Designing an antibody against the DNA/RNA-binding protein Alba

An arginine on one helix of Alba, a DNA/RNA-binding protein from Nitrososphaerota, distinguished this site: the starting antibody Fv met it through side-chain packing, a hydrogen bond and a salt bridge at once. All structures and binding effects described here were predicted by computer, and none was measured in a laboratory.

Target sequence: MILELNLSQKHLQSKETKSSKSPEERDVIFVGTKPIMTYVSATLTQLSTRPTVTIKARGKRITQAVDVSQMIVKRMDSVGYVISDVRISSDSLTSQDGKQRNVSTMEIDISKE

Starting antibody: VH: QVQLVQSGAEVKKPGSSVKVSCKASGGTFLILAISWVRQAPGQGLEWMGWIFPFDGGTNYAQKFQGRVIITADESSNTAYMELNSLKSEDTAVYYCAKVLEYVVDEDTDQVWTLLDIWGQGTMVTVSS VL: DIVLTQTPLSLPVSLGDQASISCRSSQSLLLSNGSNALHWYLQKPGQSPKLLIYKASDRESGVPDRFSGSGSGTDFTLKISRVEAEDLGVYFCSQGLFDYPPTFGAGTKLELK

Antibody residues carry H: or L: for the heavy or light chain, target residues have no prefix, and numbering is sequential along each chain. The arginine, R75, bordered a hydrophobic patch of M37, V40, L44 and M76, covered by CDR-H1 and CDR-H2. CDR-H3 stretched from T45 to the loop around T33 and the strand bearing R58. Each design was compared with the best so far, called the working design.

1. H:Y102→W was paired with L:F98→Y. The tyrosine, in CDR-H3, had rested against T45, and the phenylalanine, in CDR-L3, against K34 and T38. The pair was predicted to be damaging. In a shifted pose, the tryptophan only grazed target residue L7, while L:Y98 stayed on K34 and hydrogen-bonded to T38. Poor accommodation of the larger indole was plausible, but neither swap was tested alone.

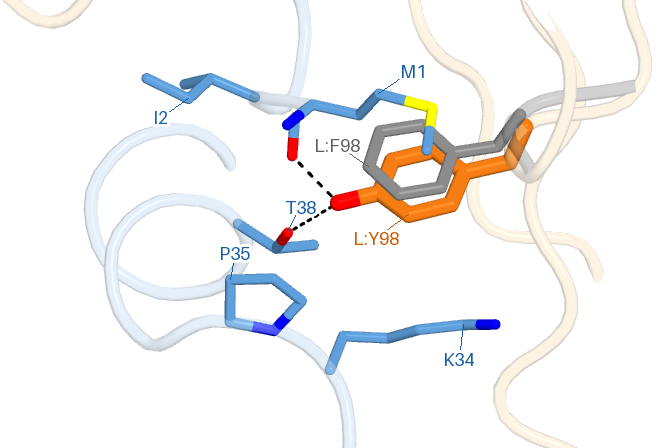
L:F98→Y near K34, P35 and T38, with the old binder overlaid on the new pose, the old side chain gray, the new one orange and target residues blue. Throughout, dashed lines are the polar contacts of just the one model drawn; some don't hold up in repeat predictions, and the text doesn't count them.

2. H:F54→G changed a CDR-H2 residue whose ring lay among M37, V40, L44, M71, I72, R75 and M76, and whose backbone hydrogen-bonded to R75. The swap was expected to reduce affinity. No reliable pose emerged, although glycine presumably left the hydrophobic patch uncovered and made the loop more flexible.

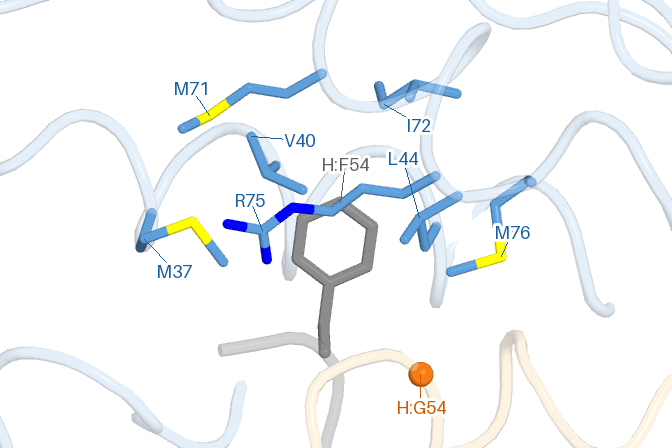
H:F54→G with M37, L44, R75 and M76.

3. H:D107→E lengthened a CDR-H3 acid that had scarcely reached R58. It was predicted to be tolerated, without benefit, and was not kept. The pose moved and glutamate formed a salt bridge with R58, whose value may have been offset by the cost of desolvating and ordering a longer side chain.

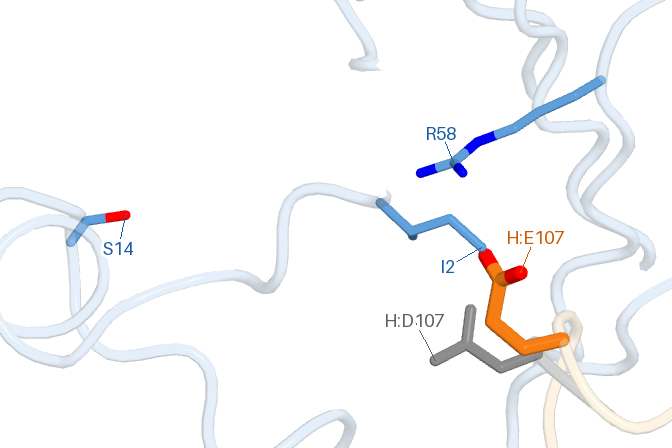
H:D107→E with S14 and R58.

4. H:F54→Y added a hydroxyl to the ring seated between the helices bearing M37 and R75. This was predicted to be advantageous, and it became the working design. Tyrosine retained most of the packing and the backbone bond to R75, and added a hydrogen bond to the backbone of M71. The pose also shifted, bringing H:T28 onto V79 and Y81. The pocket apparently suited an aromatic ring whose polar tip could find a partner.

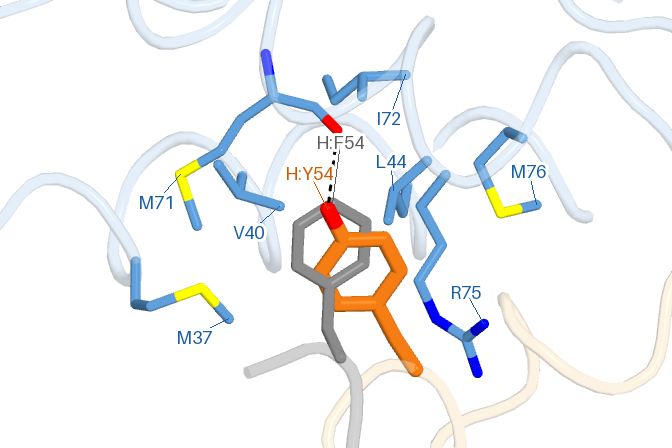
H:F54→Y with M37, V40, L44, M71, R75 and M76.

5. H:L100→F replaced a CDR-H3 leucine that leaned on T45. Affinity was expected to fall. Phenylalanine lay against Q46 instead, and the altered pose lost the hydrogen bonds from the H:E101 backbone to Q46 and from H:T28 to Y81. The rigid ring probably fitted this helical surface less well than leucine.

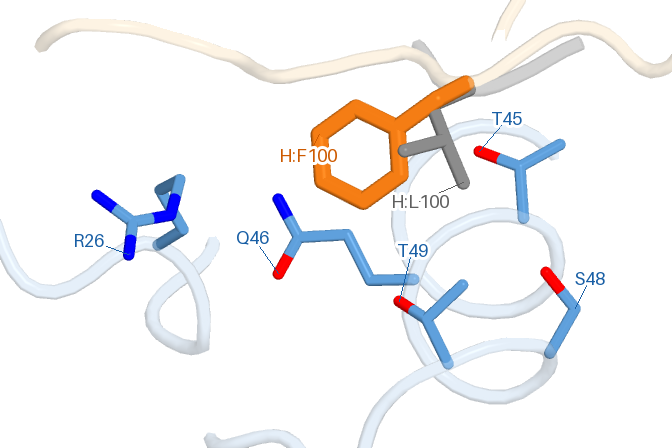
H:L100→F with T45, Q46, S48 and T49.

6. H:A33→S and H:L100→E came together. The CDR-H1 alanine had just brushed T45, which the leucine contacted more fully. This design was predicted to be severely damaging. Serine found no lasting partner, glutamate only skimmed T45 and Q46, and H:T28 left Y81 and K112. Losing nonpolar cover over T45 was a likely cost, though the blame could not be divided.

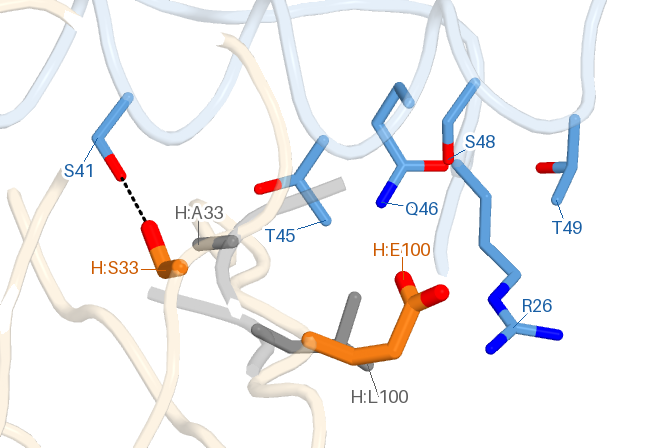
H:L100→E and H:A33→S with S41, T45 and Q46.

7. H:L100→R, again at the T45 contact, was combined with H:D109→L. The CDR-H3 aspartate had nestled against G32 and K34, hydrogen-bonding to the backbones of T33 and K34 and the side chains of T33 and Y39. The swaps were expected to reduce affinity sharply. The complex could not be modelled reliably. Leucine's side chain could not have supplied those bonds, but the long, charged arginine may also have contributed.

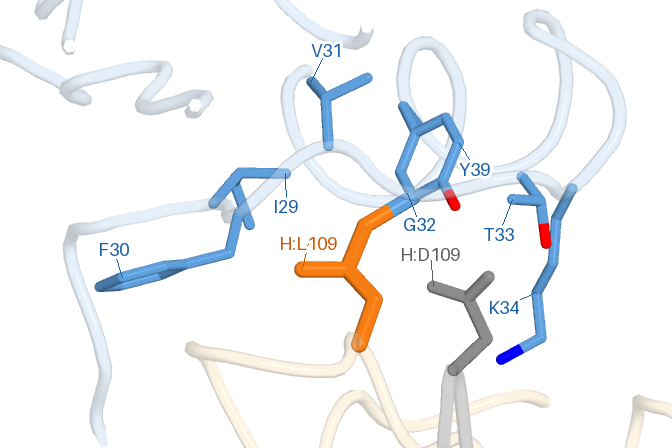
H:D109→L with G32, T33, K34 and Y39.

8. H:D116→H altered an aspartate near the end of CDR-H3 that made only glancing contact with T49. It was predicted to be highly damaging. Histidine had no persistent contact, and the shifted pose separated H:T28 from Y81 and K112. The local contacts did not explain so large an effect; the aspartate may have supported the loop's shape.

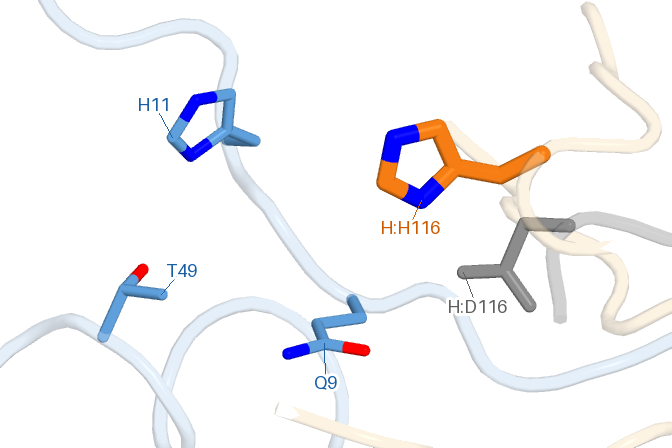
H:D116→H with target residues Q9, H11 and T49.

9. H:Y102→R replaced a tyrosine that, in the working design, lay along E25, R26, I29 and Q46 and hydrogen-bonded to the backbones of E25 and V28. Reduced affinity was expected. Arginine kept those bonds and added one to the R26 backbone, but lost the packing against E25 and I29, while H:L100 slid from T45 to Q46. Extra hydrogen bonding apparently did not make up for the disturbed fit.

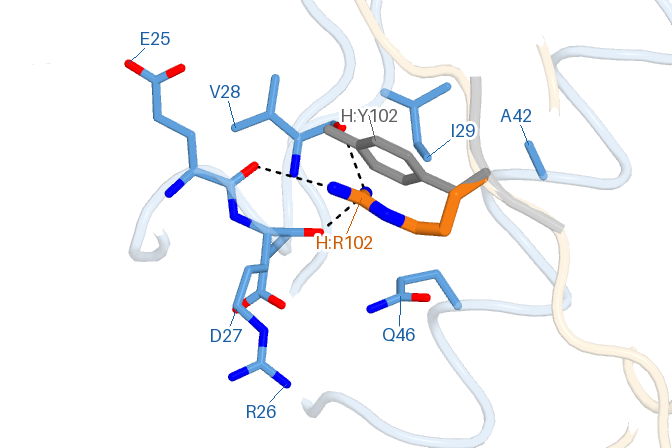
H:Y102→R with E25, R26, V28, I29 and Q46.

10. H:E101→V was paired with L:N33→D. The CDR-H3 glutamate had hydrogen-bonded to S41, touched A42 and held T45 and Q46 through its backbone; the CDR-L1 asparagine had no stable contact in the working design. The pair was expected to enhance affinity greatly, and both swaps entered the working design. Valine sat against S41 and A42 with the backbone bonds intact, and H:I31 gained a backbone-to-backbone bond with T45. A compact nonpolar group probably suited this helix face better than a charge. L:D33 still had no regular partner, but its contribution could not be excluded.

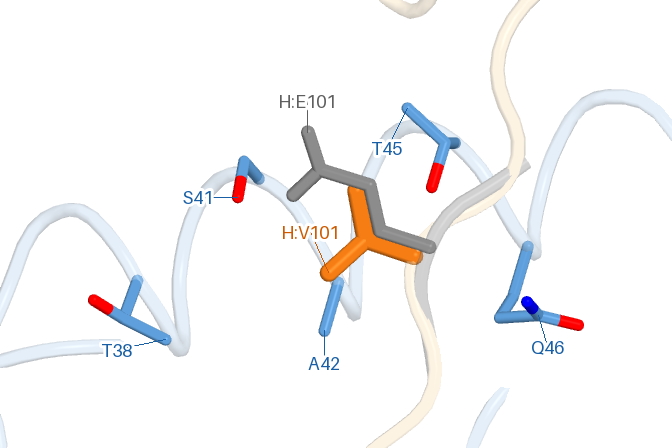
H:E101→V with S41, A42, T45 and Q46.

11. H:A33→E put an acid where alanine had lightly touched T45. The swap was predicted to be strongly damaging. Glutamate hydrogen-bonded to S41, yet the pose changed and H:T28 again lost Y81 and K112. Together with the serine-containing design, this suggested a preference for a small nonpolar residue here.

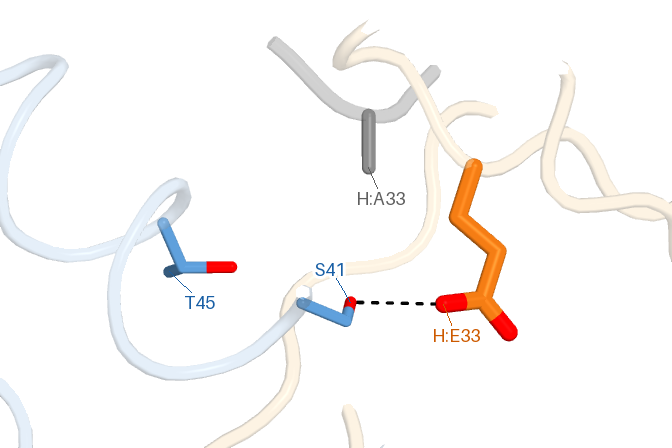
H:A33→E with S41 and T45.

12. H:E106→D shortened a CDR-H3 glutamate that lay against R58 in a salt bridge. It was predicted to be tolerated, leaving the working design unchanged. Aspartate lost the bridge and merely grazed F30, but in the shifted pose H:D105 paired with K56 and H:D107 met F30. These neighbours may have compensated.

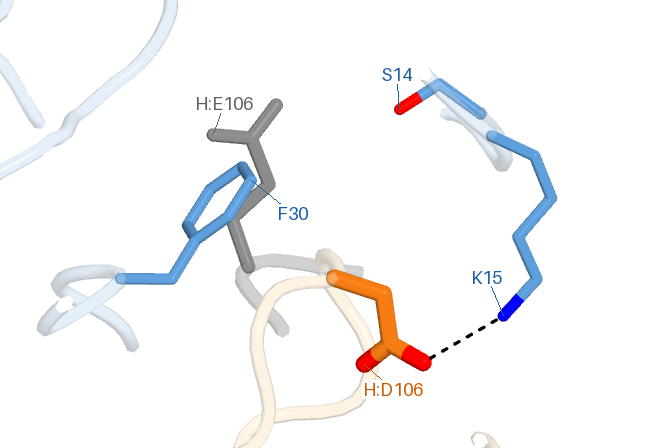
H:E106→D with S14, K15 and F30, the old binder overlaid on the new pose.

13. H:F52→W and H:V103→L enlarged two hydrophobic residues. The CDR-H2 phenylalanine had covered M37, V40, S41 and L44, and the CDR-H3 valine F30 and Y39. A large reduction in affinity was expected. Tryptophan retained only M37 and S41, leucine met I29, Y39 and A42, and H:T28 came away from Y81 and K112. Added bulk at either position may have displaced the antibody.

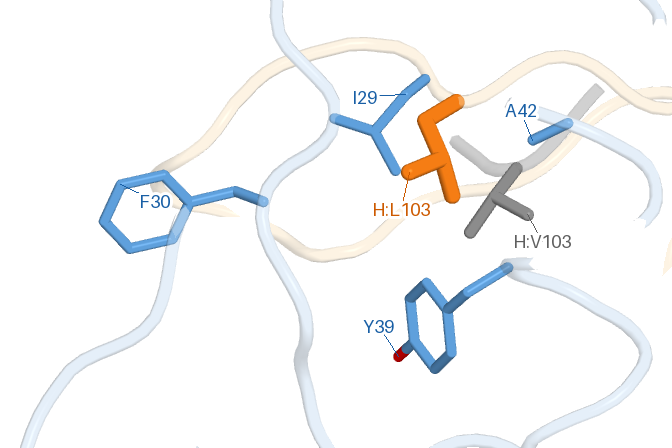
H:V103→L with I29, F30, Y39 and A42.

14. L:F98→I exchanged a ring resting on T38 for a branched aliphatic group. The design was predicted to be tolerated but no better, and was set aside. Isoleucine contacted K34 instead, so one modest contact seemed to substitute for another.

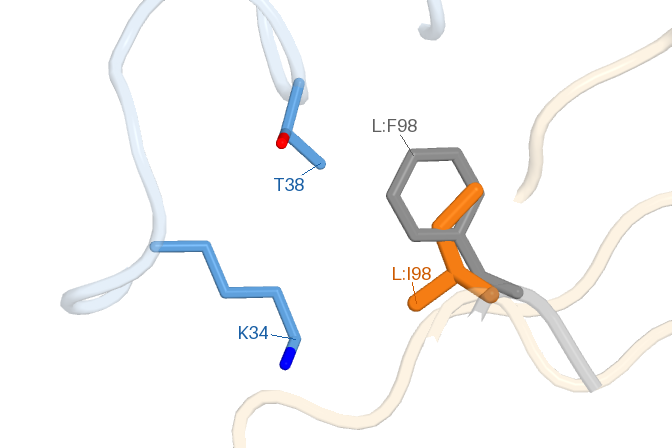
L:F98→I with K34 and T38.

15. H:E106→W put a large aromatic in place of the glutamate paired with R58. Affinity was expected to stay about the same, and the swap was not carried forward. Tryptophan spread across F30, K56, A57 and R58, while H:D107 took over the salt bridge. As with aspartate, a neighbouring acid seemed to cushion the change.

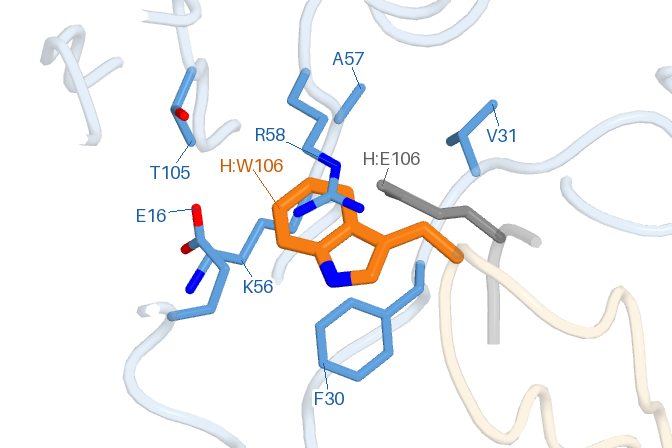
H:E106→W with F30, K56, A57 and R58.

The best overall was design 10, carrying H:F54→Y, H:E101→V and L:N33→D. Together these swaps were expected to enhance affinity greatly over the start, and the interface was modelled with confidence.

Final antibody: VH: QVQLVQSGAEVKKPGSSVKVSCKASGGTFLILAISWVRQAPGQGLEWMGWIFPYDGGTNYAQKFQGRVIITADESSNTAYMELNSLKSEDTAVYYCAKVLVYVVDEDTDQVWTLLDIWGQGTMVTVSS VL: DIVLTQTPLSLPVSLGDQASISCRSSQSLLLSDGSNALHWYLQKPGQSPKLLIYKASDRESGVPDRFSGSGSGTDFTLKISRVEAEDLGVYFCSQGLFDYPPTFGAGTKLELK

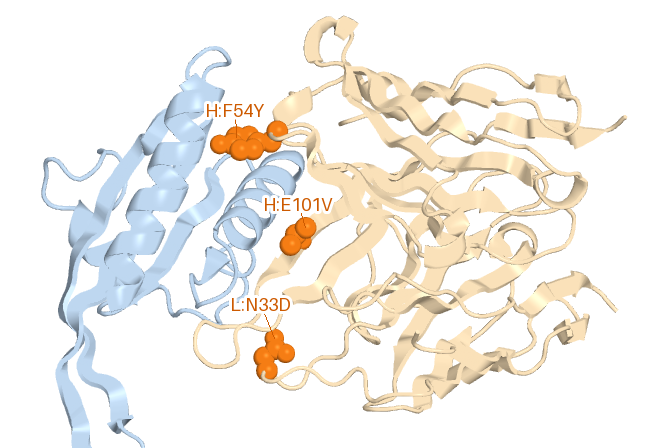
The final complex, with the target pale blue, the antibody pale orange and side chains that differ from the start as orange spheres.

The predictions favored a binder that covered Alba's helices closely: tyrosine at H:54 in the patch beside R75, reaching the M71 backbone, phenylalanine at H:52 over M37 and V40, and leucine at H:100 on T45. They also favored valine at H:101 against S41 and A42, tested only alongside L:D33, and tyrosine at H:102. Aspartate at H:109 supplied the polar network at the T33 loop, and H:T28 lay against Y81, a contact lost in several of the most damaging designs. H:106, H:107 and L:98 accepted the alternatives tried without predicted gain. The predictions argued against removing the H:54 ring, putting phenylalanine at H:100, glutamate at H:33 or arginine at H:102, and exchanging H:D116 for histidine. Less directly, the paired swaps cautioned against charge at H:100, a hydrophobe at H:109 and extra bulk at H:52, H:102 or H:103.